The target is Immunity protein 49, from Gammaproteobacteria.

Target sequence, possibly a single domain: MTNSVRDIFGRAGEVFPPIVQDLLAGSYDRNYQFLSLENFRSLSEVESNYVYWIEILYRSHWAATSSLIRYEKWYELCHHSSIVKPNYLAFCSGLRGLLECTTDTYHALGSVPLTIAETARYIEDALLRRPTLKRGVSQELEDSLIHFSYARKLSKHEDAPKSHEAKTASYYIEQLDSPERPLKKLYAELCQVVHPAHQSTSWLVEFEDQNYTIQNPDDLNYILKLCSKYKDPIEYIQMCSVNISMFIFKVINMLSCPKLHNPSAEKYDMSNSQLHKKIEAAIRRQIP

Starting minibinder: MSEKEIEEILKKINFSELSFEELEKVFREAVKKYGLNEEDLKKLVKAFVKTVKKKMPFSKNYAYTFLALILKKLGFEELKELVFELAKEEN

A model of the two together, with the target as the first chain:
């Protein structure tokens, strides 16, 4: 039995890993300086607008880049534990991590590309040091980027926006679940395998003729059965995380921000995507 | 000036889409409407900074800078230092 990338990860496993490597190589300036309170006190209105929006773009670029690195590390665990040295428990652990981080990324950052595009007039004015009369901040972008970077469980005595609160993994997974891509069922099955409870050992037990036997199982066979059963959701999560970062880089490339320009994002034609069409239309309206 | 009056002034501020022009307008109108003196403005500044710390985690320095510039334009440059002193406090 062969353990090809396509058999484990589907066609997405052939497509997305090279794209991730390209996008990460194109994200070559990952140094982000944020100004202190003392530096702010000497700024004019125009300078303050520039610093605010460049720092928002820094956080967006940071989020896109770190999301891809996080995706790549979990993918590496899945790849090694299936292709190189089959280990069903390690594979399920890796795939659960990939599912959790992808659905978290989608929830936190899914609106960021279009929100930047719909705000692009004010961002561009700030980047070019033009006077901006009507809008100086975006609470929506701040809330999304704070959630990605700093989400945590809130204490009883803490007075913070609900958008900063970390939700359970089940909550994020349910947001993307569908009959065609049963992410919830996949997640539940992965949890049963990985959680150290009775069910985590039941896959080792064979019953025949009133005898229970502990076997050294064929790990690859179990991995292939899981991937065959859940092909659609496994391919879907690979697409979701990568595409969000792709669109963040693409929309930043449409702004006057050469420091954060990612030339790799321009190699990939996404013109058939409804999100891409919305981003292009918003940019045309904002920056004629 | 009362806490109720302060709250009414702060309600006019759109912290979600803060702009220099709109913030300046709110402060100028408040000074005119309530006849605010320097001591009244100190109370308003304290309340503004406290609200900004809670509502604007990524843009608080931006908001402080706007208020400081507005106070200078209104002739209360000494209150500029108060803004930054209050900004440095943990609460």
């Amino acid at each position: 039995m062969t353990n090809s990338v396509r058999d484990i990860f589907g066609r997405a496993g052939e497509v997305f890993p090279p794209i991730v490597q390209d996008l990460l190589a194109g994200s070559y300036d990952r140094n982000y300086q944020f100004l202190s309170l003392e530096n702010f006190r000497s700024l004019s209105e125009v300078e303050s607008n520039y610093v605010y929006w460049i720092e928002i773009l820094y956080r967006s670029h940071w989020a896109a880049t770190s999301s891809l690195i996080r995706y790549e590390k979990w993918y590496e665990l899945c790849h090694h534990s299936s292709i190189v040295k089959p280990n069903y428990l390690a594979f399920c652990s890796g795939l659960r991590g990939l599912l959790e981080c992808t659905t978290d990324t989608y929830h936190a950052l899914g609106s960021v590309p279009l929100t930047i595009a719909e705000t692009a007039r004010y961002i561009e004015d700030a980047l070019l040091r033009r006077p901006t009369l009507k809008r100086g901040v975006s609470q929506e972008l701040e809330d999304s980027l704070i959630h990605f970077s700093y989400a945590r469980k809130l204490s009883k005595h803490e007075d913070a926006p609900k958008s900063h609160e970390a939700k359970t993994a089940s909550y994020y997974i349910e947001q993307l679940d569908s009959p065609e891509r049963p992410l919830k069922k996949l997640y539940a099955e992965l949890c049963q395998v990985v959680h150290p409870a009775h069910q985590s050992t039941s896959w080792l037990v064979e019953f025949e003729d009133q005898n229970y036997t502990i076997q050294n199982p064929d790990d690859l066979n179990y991995i292939l059965k899981l991937c065959s059963k859940y092909k659609d959701p496994i391919e879907y999560i690979q697409m979701c995380s990568v595409n969000i970062s792709m669109f963040i880089f693409k929309v930043i490339n449409m702004l006057s921000c050469p420091k954060l320009h990612n030339p790799s994002a321009e190699k990939y034609d996404m013109s058939n995507s409804q999100l891409h069409k919305k981003i292009e239309a918003a940019i045309r309206r904002q920056i004629p | 000036m009362s806490e109720k009056e302060i709250e009414e002034i702060l309600k006019k501020i759109n912290f979600s889409e803060l702009s220099f022009e709109e913030l300046e307008k709110v402060f100028r109108e408040a000074v005119k409407k309530y006849g605010l003196n320097e001591e009244d403005l100190k109370k308003l500044v304290k309340a503004f900074v406290k609200t900004v710390k809670k509502k604007m985690p990524f843009s608080k320095n931006y908001a402080y800078t706007f208020l400081a510039l507005i106070l200078k334009k209104l002739g209360f440059e000494e209150l500029k230092e108060l803004v930054f002193e209050l900004a440095k406090e943990e609460n």

All structures and outcomes here came from computer prediction, and none was measured in an experiment.

The first trial swapped the binder's Leu18 to His, and predicted recognition of the target was about equal to that of the running best, the starting design. In its loop, Leu18 had made a backbone hydrogen bond with the target's Gly136 and rested against Val137, whereas His only grazed Arg135. The binder's Ser19 gained a hydrogen bond to the target's Leu133 backbone, perhaps compensating. The swap was not kept.

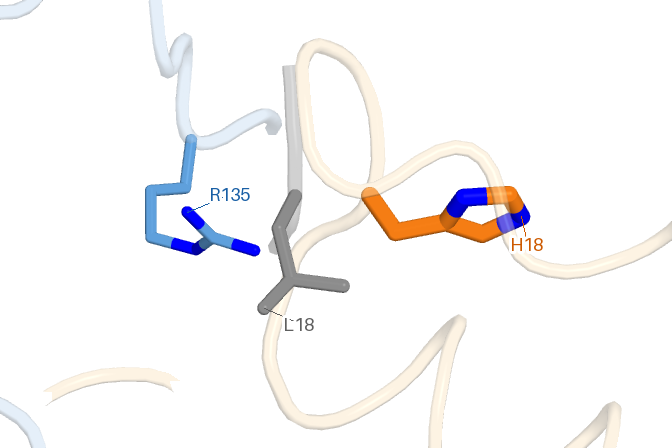
Leu18 to His near the target's Arg135, with the old side chain gray, the new one orange and target residues blue. Only one of the repeated predictions is pictured each time, with dashes for its possible hydrogen bonds; the text goes by what most predictions agree on, which may be fewer bonds.

Trial 2 swapped Phe84 to Leu, which was predicted to make the binder stick far less tightly. From helix 5, Phe84 had lain against the target's Leu37 and Arg41. The variant could not be placed reliably, so its contacts were unknown, but a flat ring may suit those side chains better than a branched one does. Phe84 stayed.

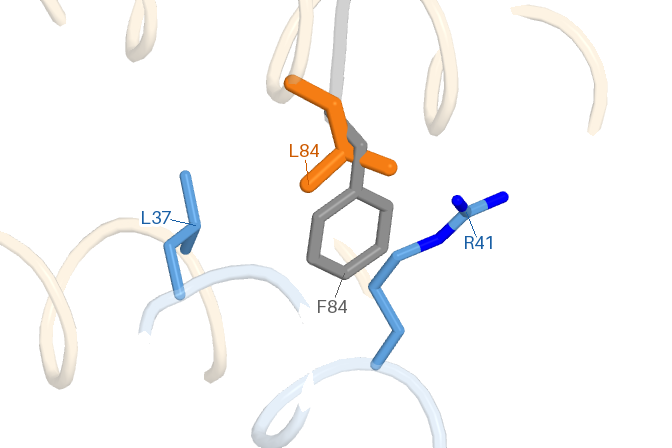
Phe84 to Leu, with the target's Leu37 and Arg41.

With Glu17 to Phe in place in trial 3, the modelled binder engaged the target less well than the running best. This loop glutamate had leaned on the target's Arg135 and formed a salt bridge with it. No dependable pose emerged, leaving it unclear whether the lost charge or the bulky, nonpolar ring was responsible. The swap was dropped.

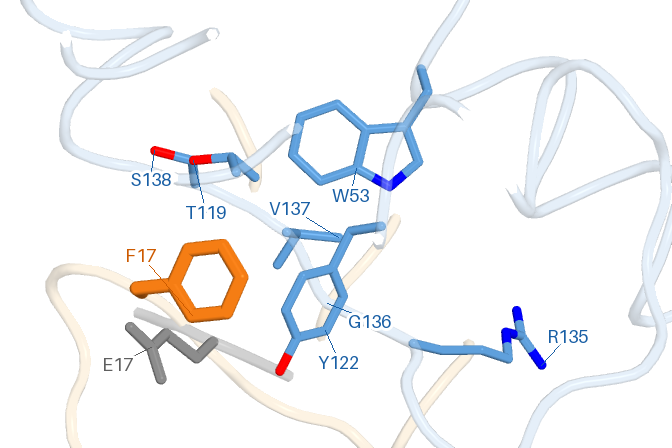
Glu17 to Phe, with target residues including Trp53, Tyr122 and Arg135.

Trial 4 set Ser59 to Arg and Glu81 to Tyr against the running best, and the running best had a large predicted advantage. The binder's loop residue Ser59 had nestled against the target's Tyr52 and hydrogen-bonded to Glu142, while Glu81 in helix 5 had formed a salt bridge with the target's Arg41. Arginine might crowd the serine's site, and tyrosine cannot pair charges, but the pose was uncertain and the effects could not be separated. Neither swap was kept.

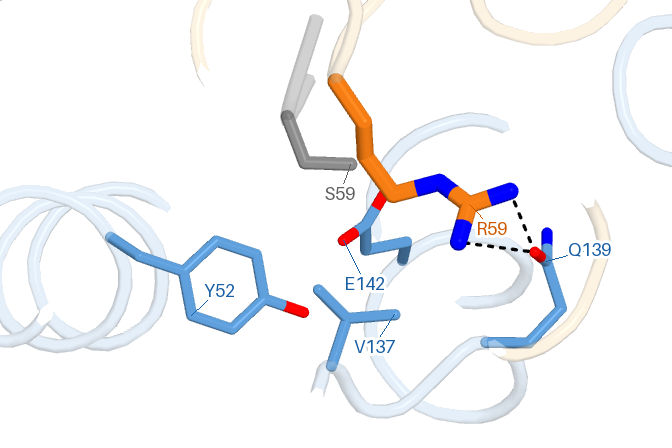
Ser59 to Arg, with the target's Tyr52, Val137, Gln139 and Glu142.

In trial 5, the variant with Leu69 to Phe and Glu81 to Tyr was a worse predicted binder than the running best. Leu69, in helix 4, had touched the target's Glu45, and the variant again lacked a trustworthy pose. Losing the salt bridge to the target's Arg41 could explain both this result and the previous one, although Glu81 to Tyr was never tried alone. Both swaps were discarded.

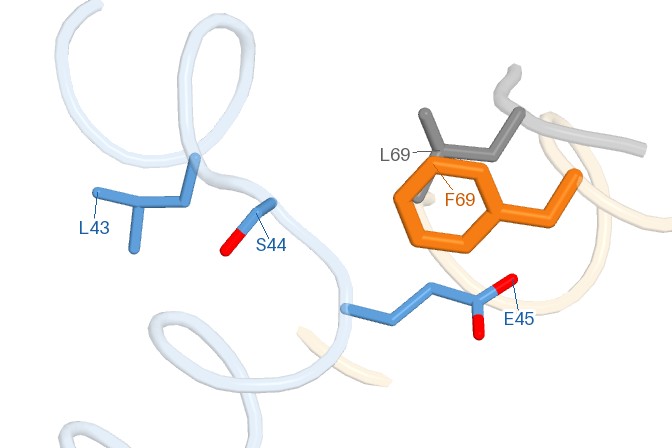
Leu69 to Phe, with the target's Leu43, Ser44 and Glu45.

Trial 6 combined Phe66 to Leu with Leu82 to Tyr, and the pair was expected to bind the target far better. In helix 4, Phe66 had pressed on the target's Glu45, while Leu merely brushed Glu45 and Ser48. Position 82, in helix 5, made no consistent target contact with either side chain. Elsewhere, the binder's Phe58 gained contact with the target's Ile56, and its Thr65 with Ser48. The binder may have settled more closely, though neither swap could be credited alone. Both entered the running best.

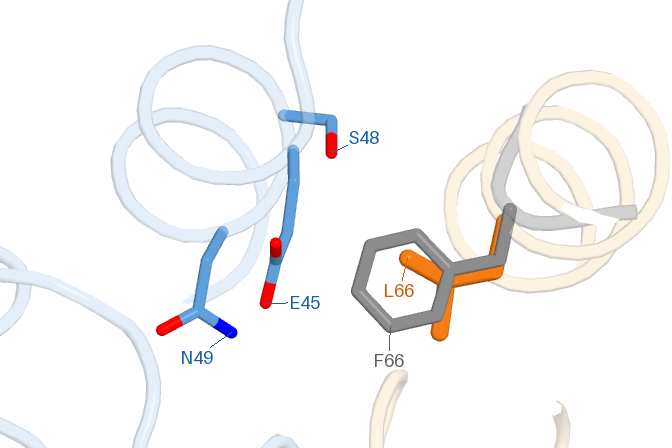
Phe66 to Leu, with the target's Glu45, Ser48 and Asn49.

In trial 7, with Ser19 to Lys and Phe58 to Thr, predicted recognition was far poorer than in the running best. Ser19 had hydrogen-bonded to the target's Lys134 backbone and lain against Lys134 and Arg135, an unpromising place for another positive charge. Phe58 had reached from its loop among the target's Ile56, Arg59, Glu142, Leu145, Ile146 and Tyr150, a partly hydrophobic pocket that threonine would struggle to fill. Without a reliable pose, either explanation remained possible. Both swaps were dropped.

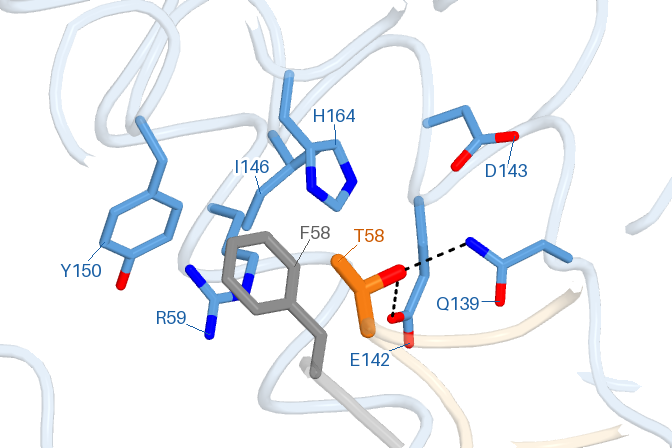
Phe58 to Thr, with target residues including Arg59, Glu142, Ile146 and Tyr150.

Trial 8 swapped Glu21 to Pro, which made the binder stick more tightly in the prediction. The glutamate, early in helix 2, had no lasting target contact, whereas proline sat against the target's Thr132 and Leu133. Its compact nonpolar ring probably suited that loop, and proline is often comfortable in a helix's first turn. Pro21 joined the running best.

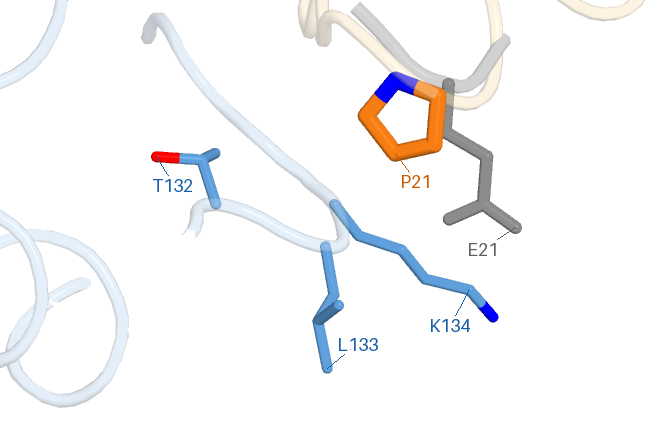
Glu21 to Pro, with the target's Thr132, Leu133 and Lys134.

With Phe20 to Tyr in trial 9, the target was predicted to be engaged about as well as by the running best. Both rings lay against the target's Glu45 from helix 2, and the added hydroxyl found no hydrogen bond to the target. Phe20 was retained.

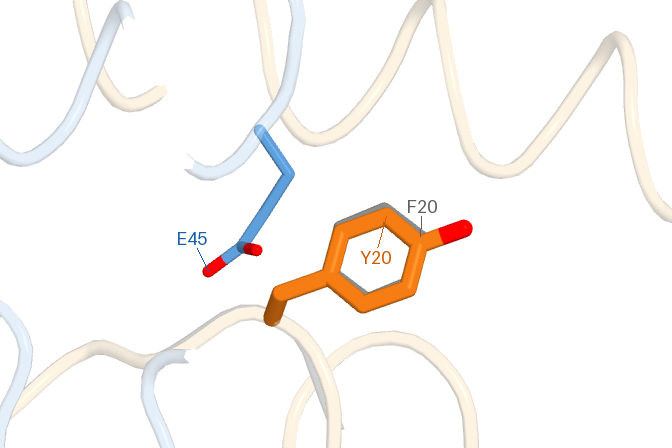
Phe20 to Tyr, with the target's Glu45.

Trial 10 compared Phe84 to Ser with the running best, and the computed advantage went to the running best. Serine hydrogen-bonded to the target's Arg41 but gave up the ring's packing against Leu37 and Arg41. The binder's Ala87 also lost the target's Leu37, and its Thr65 lost a hydrogen bond to the target's Phe40 backbone. New contacts from the binder's Tyr62 and Thr65 apparently did not compensate. Since leucine had cost more, albeit in an earlier design, size alone did not seem to explain this position. Phe84 stayed.

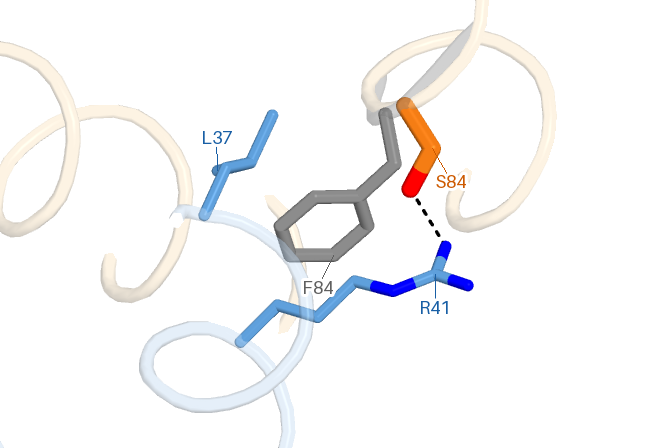
Phe84 to Ser, with the target's Leu37 and Arg41.

In trial 11, the variant with Glu17 to Arg and Pro57 to Arg was a better predicted binder than the running best. Arg17 still lay against the target's Arg135, but with like charges replacing the salt bridge, so that bridge was evidently dispensable. In its loop, Arg57 kept proline's contact with the target's Ile146 and added a salt bridge to Asp143. The binder's Lys88 also paired with the target's Glu38, while its Lys54 lost Asp159. Arg57 looked the likelier benefit, but it was never isolated. Both swaps were carried forward.

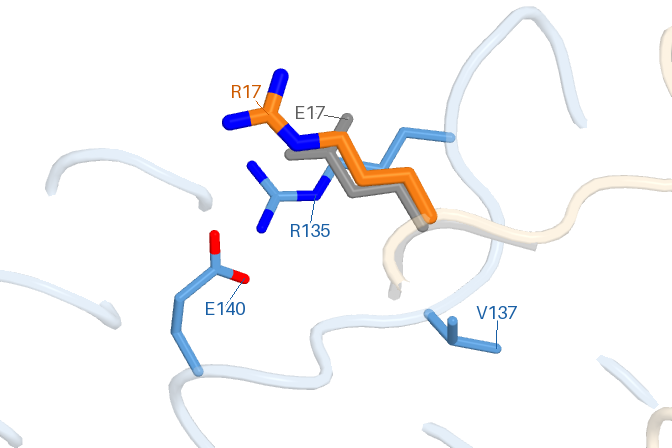
Glu17 to Arg, with the target's Arg135, Val137 and Glu140.

Trial 12 paired Phe20 to Leu with Glu22 to Tyr, both in helix 2, and the binder was expected to bind far worse. Leu20 still touched the target's Glu45, while Tyr22 lost the glutamate's faint contact with the target's Lys134. Farther away, the binder's Ser16 lost its backbone hydrogen bond with the target's Gln139, and its Leu69 lost Ser44. This hinted at a shifted fit, but the contacts did not reveal which swap caused it. Neither was kept.

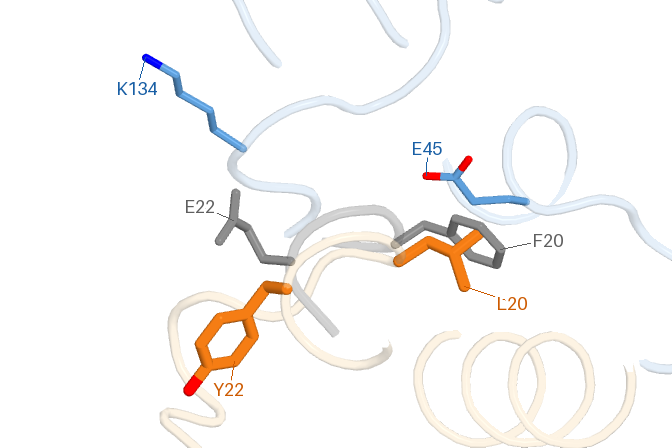
Phe20 to Leu and Glu22 to Tyr, with the target's Glu45 and Lys134.

In trial 13, with Phe20 to Tyr and Phe58 to Asn, modelled recognition was poorer than in the running best. Tyr20 again rested on the target's Glu45. Asn58 kept the backbone hydrogen bond to the target's Glu142 and still touched Arg59 and Ile146, but no longer reached Ile56, Leu145 or Ser149. Because Tyr20 alone had earlier made little difference, the underfilled pocket was the probable cause. Both swaps were dropped.

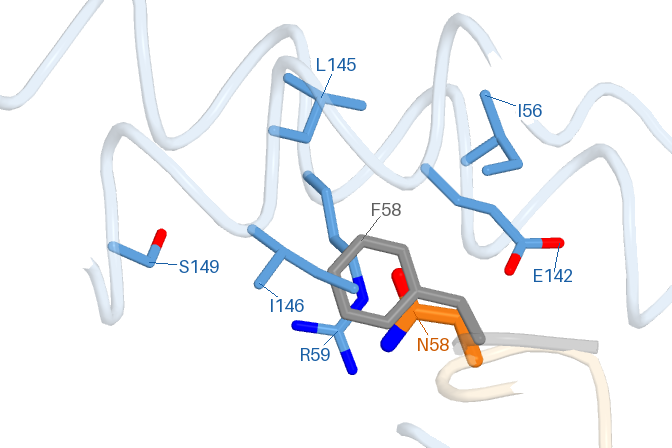
Phe58 to Asn, with the target's Ile56, Arg59, Glu142, Leu145, Ile146 and Ser149.

Trial 14 swapped Pro21 to Ala and Phe84 to Trp, making the binder stick far less tightly in the prediction. Alanine only skimmed the target's Thr132 and Leu133. Tryptophan kept the target's Leu37 and Arg41 and added Phe40, but the binder's nearby Lys88 lost its salt bridge to Glu38. Losing proline, accommodating a larger ring, or both may have been costly. Neither swap was kept.

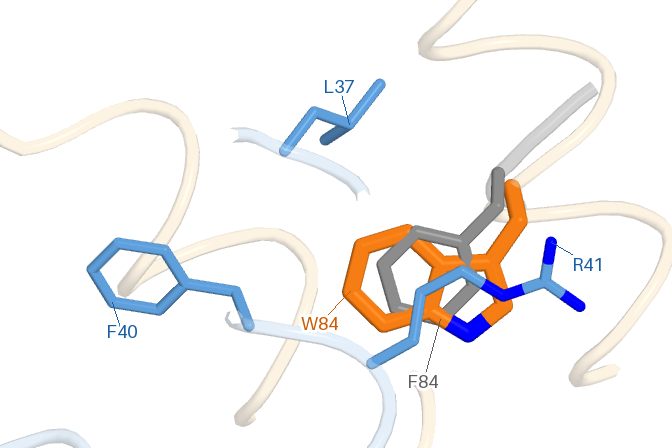
Phe84 to Trp, with the target's Leu37, Phe40 and Arg41.

The best design overall came from trial 11 and carried Glu17 to Arg, Glu21 to Pro, Pro57 to Arg, Phe66 to Leu and Leu82 to Tyr. Its interface was modelled with confidence, and it was predicted to bind far better than the starting design.

Final sequence: MSEKEIEEILKKINFSRLSFPELEKVFREAVKKYGLNEEDLKKLVKAFVKTVKKKMRFSKNYAYTLLALILKKLGFEELKEYVFELAKEEN

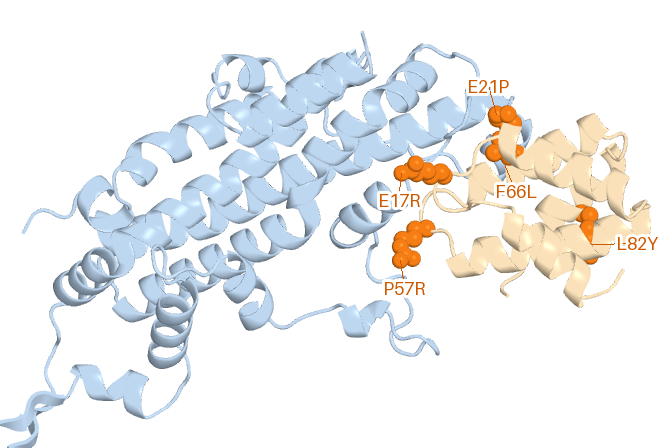
The final complex, with the target pale blue, the binder pale orange and side chains that differ from the start as orange spheres.

For this target, the predictions favored phenylalanine at binder position 58, in the pocket around the target's Ile56, Leu145 and Ile146, and at 84, against Leu37 and Arg41. They favored proline at 21 and accepted either Phe or Tyr at 20. Leu66 with Tyr82, and Arg17 with Arg57, were supported only as pairs.

The best model also retained backbone hydrogen bonds from binder residues 16 and 18, and small polar side chains at Ser19, Ser59 and Thr65. Its Tyr62, never varied, lay against the target's Tyr52 and hydrogen-bonded to Asn49. Arg57, Glu81 and Lys88 met opposite charges at the target's Asp143, Arg41 and Glu38, respectively.

The predictions argued against Leu or Ser at binder position 84, Phe at 17 and probably small polar residues at 58. Tyr81 and Trp84 were suspect too, although each appeared only alongside another swap.